Mutations in a minibinder directed against 3-dehydroquinate dehydratase

The target is 3-dehydroquinate dehydratase from Carnobacterium.

Target sequence: MKIVIINGPNLNFLGTREPEIYGTQTLEEIESKIQKYAETQEVDCSFFQSNSEGELIDRIQQAHMDKADGIVLNPAAYTHYSYAIHDAVKSIMIPTVEVHLSAIHARESFRKESVIASACIGQISGFGPTGYLLAIHALKEVIK

Starting binder sequence: GEDDAEDIVISDEDKDELKKLLSALLPAILPILGYSEEDVKIERDGNRVILRFPDDDDGDDDGPVIILNPNDILISLLARRRRRR

This is the structural model for those sequences.
């Protein structure tokens, strides 16, 4: 089972600035944790991060070419603006779980705030880095 | 009114498949989170299923959440379960 973990803009700065706001774990430390979990689950994970909308779209399309079984996507700020990422995810038909590290404010925020959500099989928010592990398991249940 | 809530029809078969998914998913994720099934609130918002988890800061609805889109999940599950029976 091949799952691609795609992280959007500024996530490469996790843990290096303002740790009182964003926590102390770096993206590299989070990816190491995901890799260790994936190995226990017989999941082959690859990781990608970019600040560029176009590079994120290209990587999503490459998941199709690589015959990936699932995508975990943290679109960061593009959550609210990128219909282009929405269309990329929808077009490749690979099951995709959207992840957010922090809780999203208000119960109705998902209706109004994520333009990507309707292309995904679900969303996981507010669990910090553990959300990536939950997303992998959700994909395993859907794909199996 | 109350009639509207009962007239929102999810078929008995769709309810069963979603219940099977939750029965498989929750035992796997709850130990990772350190929660029991009693800690999880299950809500519906149209066709979406919302799993809400405890938030130590206050008791409002800003806390950790998993949202499932049953239409996409059920399509995938039905395709896979035919192979796996």
């Amino acid at each position: 089972m091949k799952i691609v973990i795609i992280n959007g803009p500024n996530l490469n700065f996790l843990g290096t600035r303002e740790p009182e706001i964003y926590g102390t774990q770096t993206l590299e430390e989070i990816e190491s944790k995901i890799q260790k979990y994936a190995e226990t689950q017989e999941v082959d994970c690859s990781f990608f991060q970019s600040n560029s909308e176009g590079e994120l779209i290209d990587r999503i399309q490459q998941a199709h070419m690589d015959k990936a079984d699932g995508i975990v996507l943290n679109p960061a700020a593009y959550t609210h603006y990128s219909y282009a990422i929405h269309d990329a995810v929808k077009s490749i038909m690979i099951p995709t779980v959207e992840v957010h590290l922090s809780a999203i404010h208000a119960r109705e925020s998902f209706r109004k705030e994520s333009v990507i959500a309707s292309a995904c099989i679900g969303q996981i928010s507010g669990f910090g880095p553990t959300g990536y592990l939950l997303a992998i398991h959700a994909l395993k249940e859907v794909i199996k | 009114g109350e009639d509207d809530a009962e007239d929102i029809v999810i078929s008995d078969e769709d309810k069963d498949e979603l219940k099977k998914l939750l029965s498989a998913l929750l035992p796997a994720i709850l130990p990772i989170l350190g929660y029991s099934e009693e800690d999880v609130k299950i809500e519906r918002d149209g066709n979406r299923v919302i799993l809400r988890f405890p938030d130590d800061d206050d008791g409002d609805d800003d806390g950790p959440v998993i949202i499932l889109n049953p239409n996409d999940i059920l399509i995938s599950l039905l395709a896979r379960r035919r192979r796996r029976r």

All structures and effects on binding described here are computed, and none has been tested by experiment.

Once leucine 68 of the binder is mutated to asparagine, the mutant is predicted to grip the target far more loosely than its parent, the starting design. Leu68 lies in the binder's third strand and only grazes target Ile121 and Gly122, yet with Asn68 no reliable bound arrangement emerges. So little contact suggests a structural role, perhaps as a hydrophobic anchor for the strand, whose neighboring residues form backbone hydrogen bonds with the target.

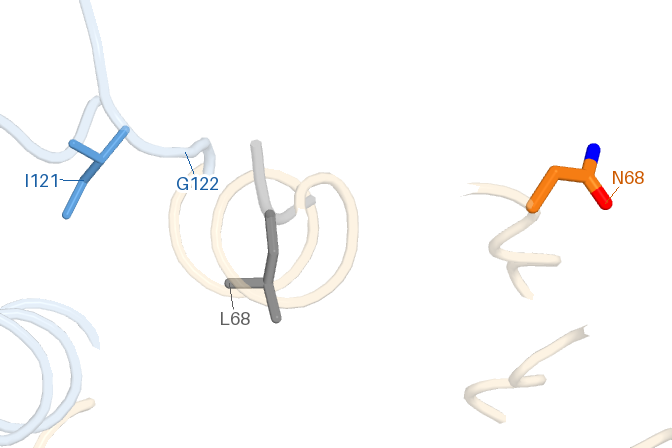
Leucine 68 to asparagine, overlaid on the parent's pose near target Ile121 and Gly122, with the old side chain gray, the new one orange and target residues blue. Each close-up shows one of several predicted models, with close polar atoms joined by dashes; a bond that most other predictions lack is treated as absent in the text.

Mutating alanine 24 to lysine leaves the binder's predicted hold on the target much as before. Both side chains, in the first helix, merely brush target Glu141, and the opposite charges yield no salt bridge. Elsewhere, binder Asp62 gains contact with target Arg107 while binder Ile73 leaves target Val142. The parent is retained.

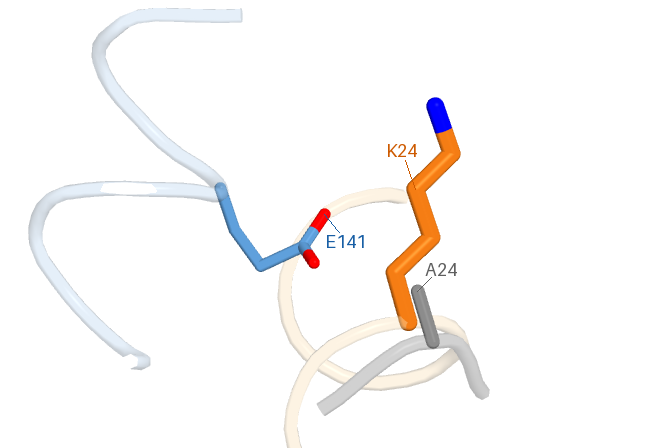
Alanine 24 to lysine, beside target Glu141.

Together, the mutations isoleucine 32 to phenylalanine and aspartate 61 to arginine are predicted to weaken binding. In the first helix, Ile32 rests against target Leu134, and the larger Phe32 also reaches target Tyr37 and Leu133. However, Arg61 gives up the salt bridge that the loop residue Asp61 makes with target Arg107, and binder Leu25 loses target His137. Either charge repulsion or a helix displaced by the ring could be responsible, and neither mutation is kept.

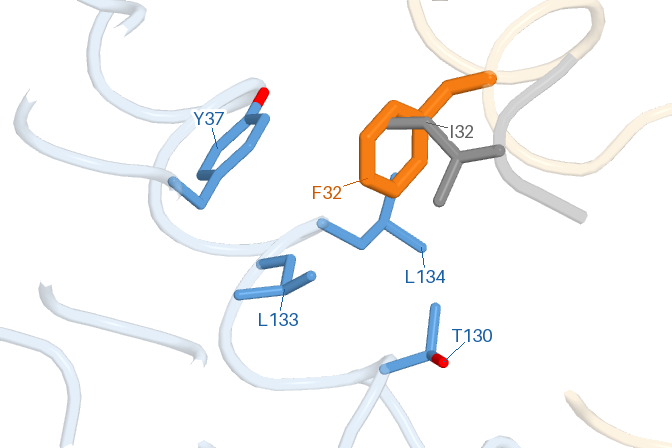
Isoleucine 32 to phenylalanine, among target Tyr37, Thr130, Leu133 and Leu134.

When isoleucine 32 is changed to lysine, predicted affinity falls. The packing against target Leu134 disappears, and Lys32 only skims target Tyr37. A charged side chain is probably a poor partner for this nonpolar patch, and isoleucine stays.

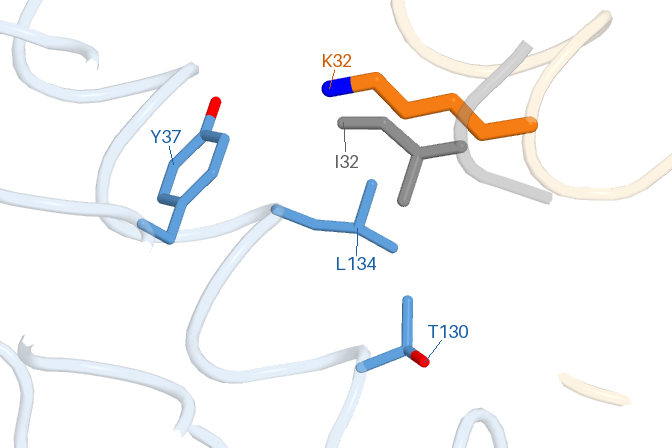
Isoleucine 32 to lysine, near target Tyr37, Thr130 and Leu134.

The binder with aspartate 62 changed to glutamate is expected to stick about as well as the parent. This loop residue keeps its charge, gains a methylene group and shifts from target His105 to Ala106. The exchange appears to be an even one and is not carried forward.

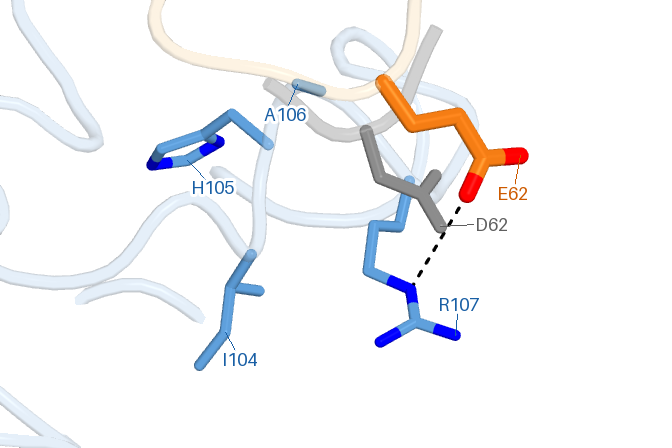
Aspartate 62 to glutamate, alongside target residues Ile104 to Arg107.

With leucine 21 mutated to isoleucine, the modeled grip is about as tight as the parent's. Leu21, in the first helix, lies against target Glu141, and Ile21 touches Val142 as well. Rearranging a hydrophobic side chain of the same size seems to add little, so leucine remains.

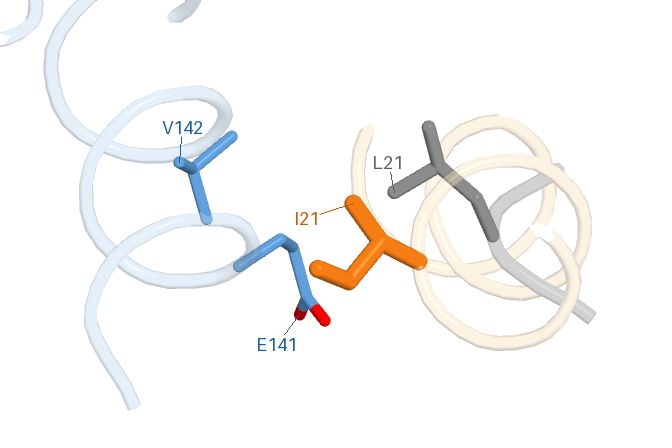
Leucine 21 to isoleucine, with target Glu141 and Val142.

Changing isoleucine 29 to lysine along with arginine 84 to asparagine makes the binder stick less tightly in the model. Ile29 packs from the first helix onto target Leu134 and His137, whereas Lys29 has only a glancing contact with target Tyr37. At the end of the second helix, Arg84 has no lasting partner and Asn84 just reaches target Lys144.

Other contacts shift too. Binder Ala28 and Ile73 lose target His137 and Val142, respectively, while binder Asp45 meets target Arg111 and binder Arg80 gains a hydrogen bond to the backbone of Val142. Lost hydrophobic packing at position 29 is a plausible cause, although the pair does not isolate it. Both mutations are discarded.

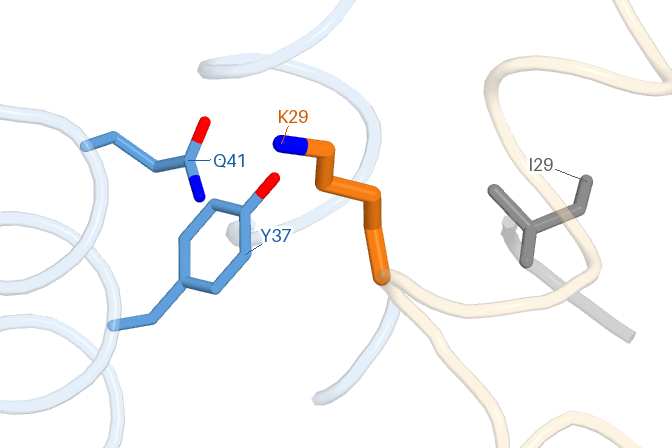
Isoleucine 29 to lysine, with the parent overlaid on the mutant's pose near target Tyr37 and Gln41.

The mutation leucine 68 to arginine is predicted to weaken binding severely. The light contact with target Ile121 and Gly122 gives way to a complex that cannot be modeled with confidence. Since a small neutral polar residue and a long charged one fare alike, this strand position probably needs hydrophobic character. Leucine is retained.

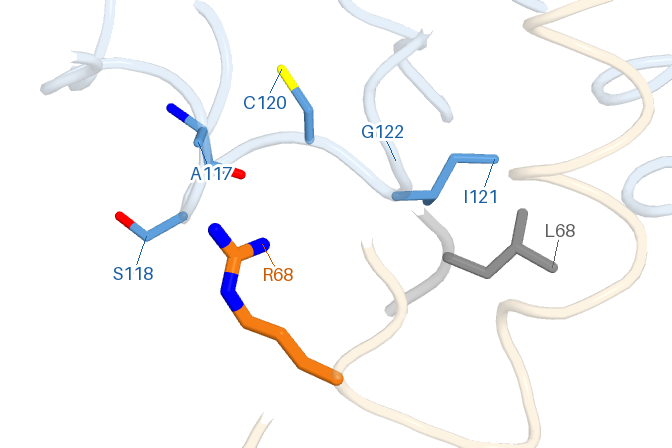
Leucine 68 to arginine, overlaid on the parent's pose near target Ala117, Ser118, Cys120, Ile121 and Gly122.

When arginine 48 becomes glutamine, computed affinity holds. Arg48, in the second strand, only brushes target Arg111, and Gln48 makes no persistent contact. The like charges are presumably too loosely associated for the removal of one to matter, and the parent stands.

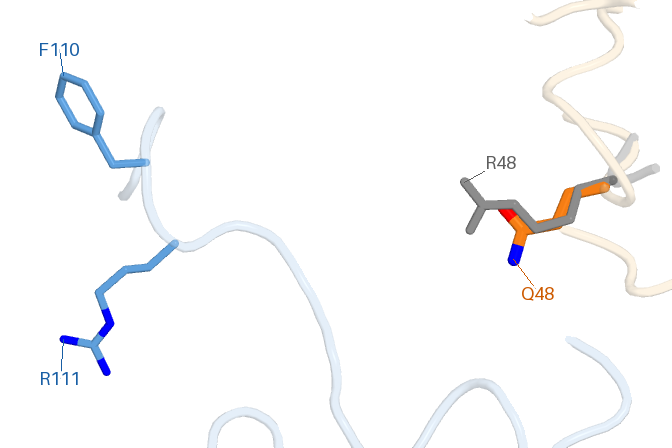
Arginine 48 to glutamine, near target Phe110 and Arg111.

The mutant carrying glutamate 43 to glutamine is predicted to stick as well as the parent. A faint contact between this first-strand residue and target Arg107 is lost, as is the packing of binder Ile73 on target Val142. Neither appears to contribute much, and the mutation is not adopted.

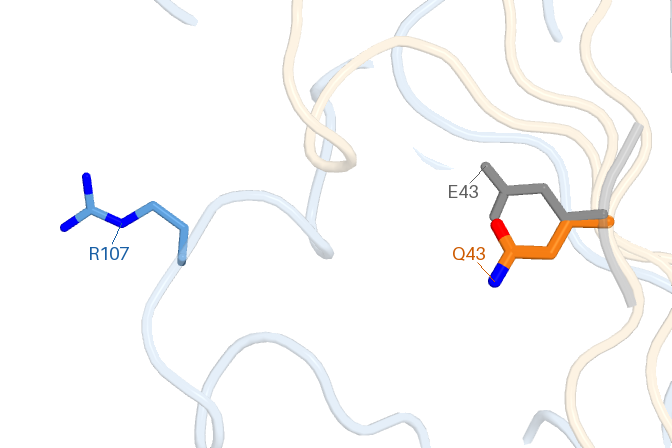
Glutamate 43 to glutamine, near target Arg107.

Once proline 70 is replaced by threonine, the binder is expected to grip more tightly than the parent. Neither residue has a steady contact with the target, so the contacts do not explain the gain. Position 70 opens the second helix just after binder Asn69, which hydrogen-bonds to the backbone of target Ile121, and a less constrained residue may let this junction settle. This mutant becomes the parent.

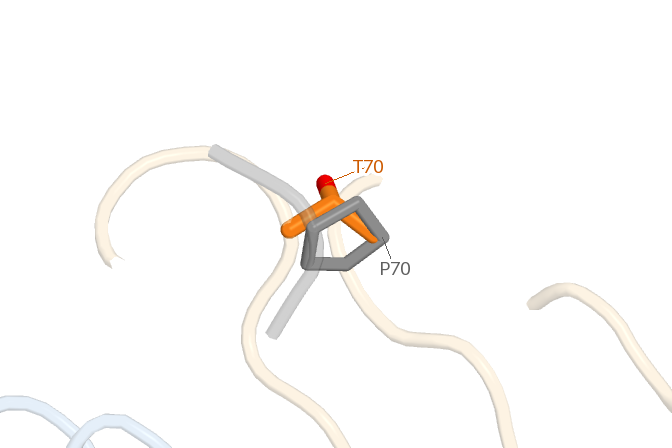
Proline 70 to threonine, with no target residue close enough to be drawn.

Mutating valine 65 to proline makes the binder stick far less tightly in the prediction. Val65, in the third strand, forms a backbone hydrogen bond with target Ser125, while the proline mutant has no dependable bound pose. Proline lacks an amide hydrogen and fits poorly in a paired strand, so it probably disrupts the pairing between the two proteins. Valine stays.

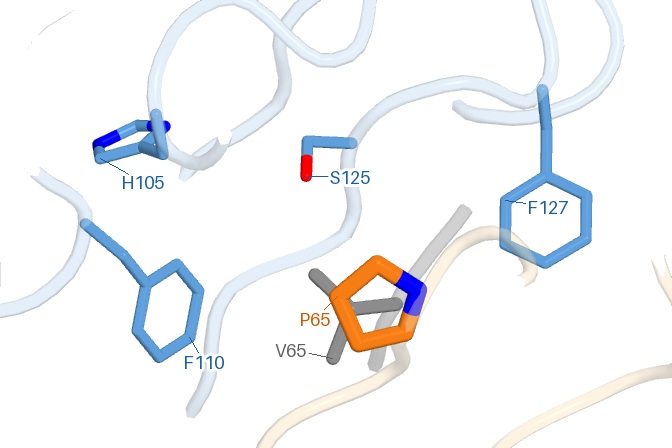
Valine 65 to proline, with target His105, Phe110, Ser125 and Phe127.

The change from isoleucine 66 to serine is predicted to weaken binding sharply. Ile66 projects from the third strand onto target Ile124 and Phe127, and with Ser66 the binder can no longer be placed reliably. A small hydroxyl-bearing side chain would leave this hydrophobic surface poorly covered, which suggests that backbone pairing needs the support of side-chain packing. The parent is unchanged.

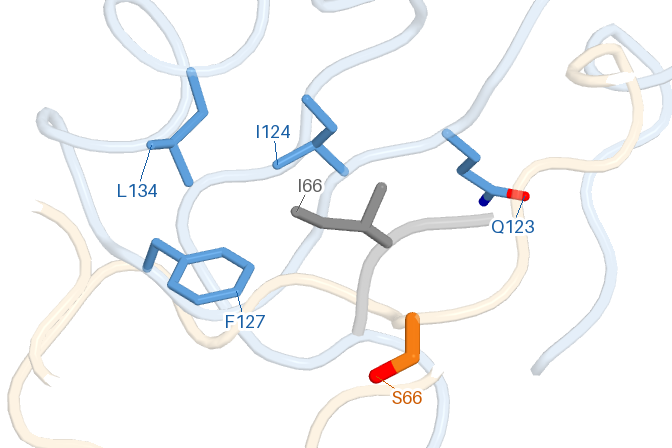
Isoleucine 66 to serine, overlaid on the parent's pose near target Gln123, Ile124, Phe127 and Leu134.

When proline 27 to glutamate and aspartate 57 to glycine are introduced together, predicted affinity rises. Neither position contacts the target steadily before or after, so any explanation is indirect. Glutamate could make the first helix more regular by restoring a backbone hydrogen bond, and glycine could ease a turn in the loop at position 57. Their contributions cannot be separated, and both pass into the new parent, joining Thr70.

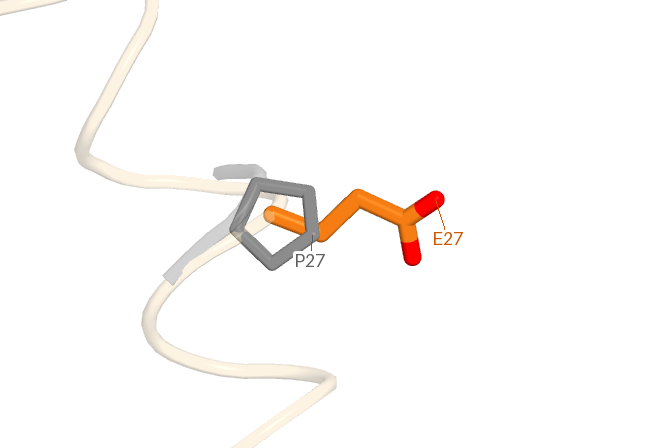
Proline 27 to glutamate, with no target residue within drawing range.

The binder bearing aspartate 62 to serine is expected to stick about as well as this parent. Asp62 now rests on target Ala106, whereas Ser62 scarcely reaches target Ala103. With both glutamate and serine tolerated, neither length nor charge seems important at this loop position. Aspartate is kept.

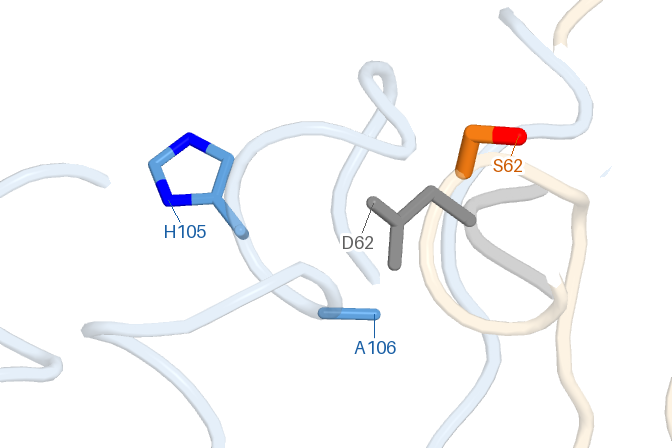
Aspartate 62 to serine, near target His105 and Ala106.

After proline 64 is mutated to tryptophan, the predicted grip is far looser than the parent's. Pro64, in the loop leading into the third strand, nestles against target Gly126 and Phe127, but the tryptophan mutant yields no trustworthy complex. The indole may be too large for this close approach, or the loop may depend on the rigidity of proline. The mutation is dropped.

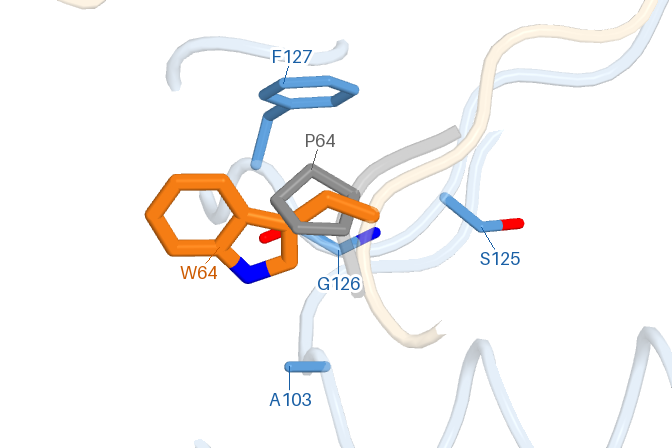
Proline 64 to tryptophan, with target Ala103, Ser125, Gly126 and Phe127.

Changing leucine 77 to phenylalanine leaves the binder sticking much as before in the model. Leu77, in the second helix, packs against target Val142, while Phe77 finds no regular partner. That contact therefore seems dispensable, and the parent is retained.

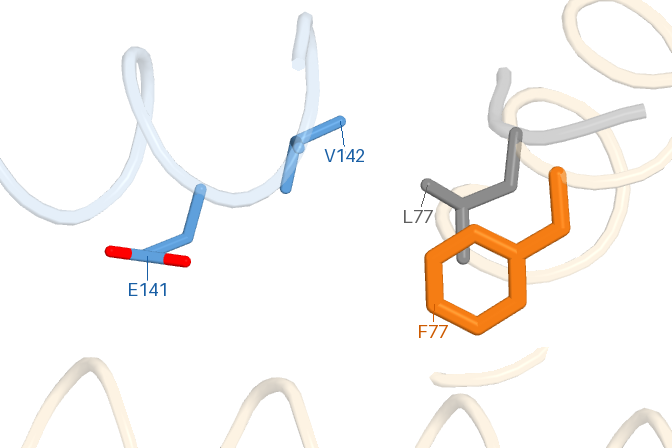
Leucine 77 to phenylalanine, near target Glu141 and Val142.

The mutation leucine 21 to phenylalanine is predicted to strengthen binding. In the current parent, Leu21 already lies against target Glu141 and Val142, and Phe21 keeps the same partners. Since isoleucine made no difference here in an earlier parent, the gain may come from the broader aromatic ring covering this end of the target helix more fully. The mutation is kept.

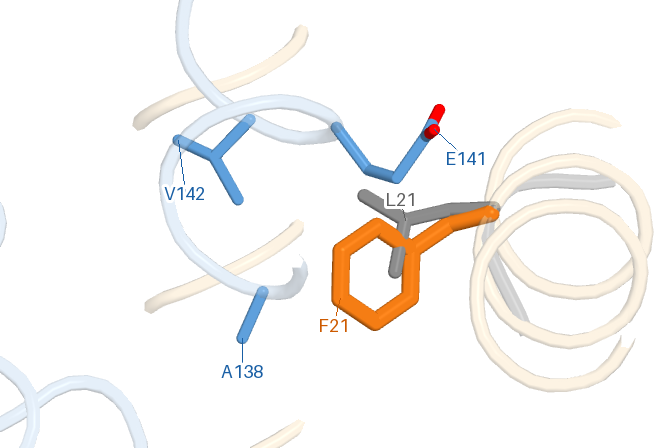
Leucine 21 to phenylalanine, with target Ala138, Glu141 and Val142.

This last mutant is the best design overall and is predicted to bind far better than the starting one, with a confidently modeled interface. It carries leucine 21 to phenylalanine, proline 27 to glutamate, aspartate 57 to glycine and proline 70 to threonine.

Final binder sequence: GEDDAEDIVISDEDKDELKKFLSALLEAILPILGYSEEDVKIERDGNRVILRFPDDGDGDDDGPVIILNTNDILISLLARRRRRR

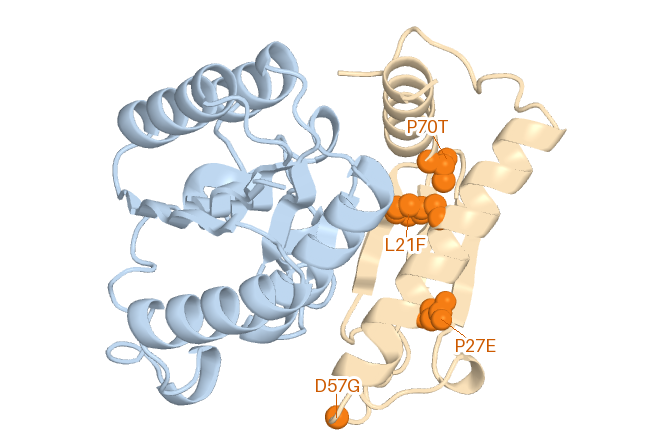
The final complex, with the target pale blue, the binder pale orange and the side chains that differ from the start shown as orange spheres.

The predictions favor a binder that pairs a strand with this target and packs hydrophobic side chains beside it. Binder Val65, Ile67 and Asn69 supply backbone hydrogen bonds to target Ser125, Gln123 and Ile121. Around this pairing, the models prefer a compact proline at 64 against target Gly126 and Phe127, a branched hydrophobic residue at 66 against target Ile124 and Phe127, and leucine at 68. Tryptophan at 64, proline at 65, serine at 66 and polar or charged residues at 68 bring the largest predicted losses and are best avoided.

The binder's first helix provides the other main surface, where Leu25, Ala28, Ile29, Ile32 and Leu33 together cover target Phe127, Leu134, His137 and Ala138. The predictions favor keeping this face nonpolar, with an aromatic ring at 21 against target Glu141 and Val142. Lysine is disfavored at 32, and possibly at 29. The peripheral positions 24, 43, 48, 62 and 77 tolerate the substitutions tried without benefiting from them. Away from the contact surface, the models prefer threonine to proline at 70 and favor Glu27 with Gly57 as a pair, possibly because they help the binder present its strand and helix to the target.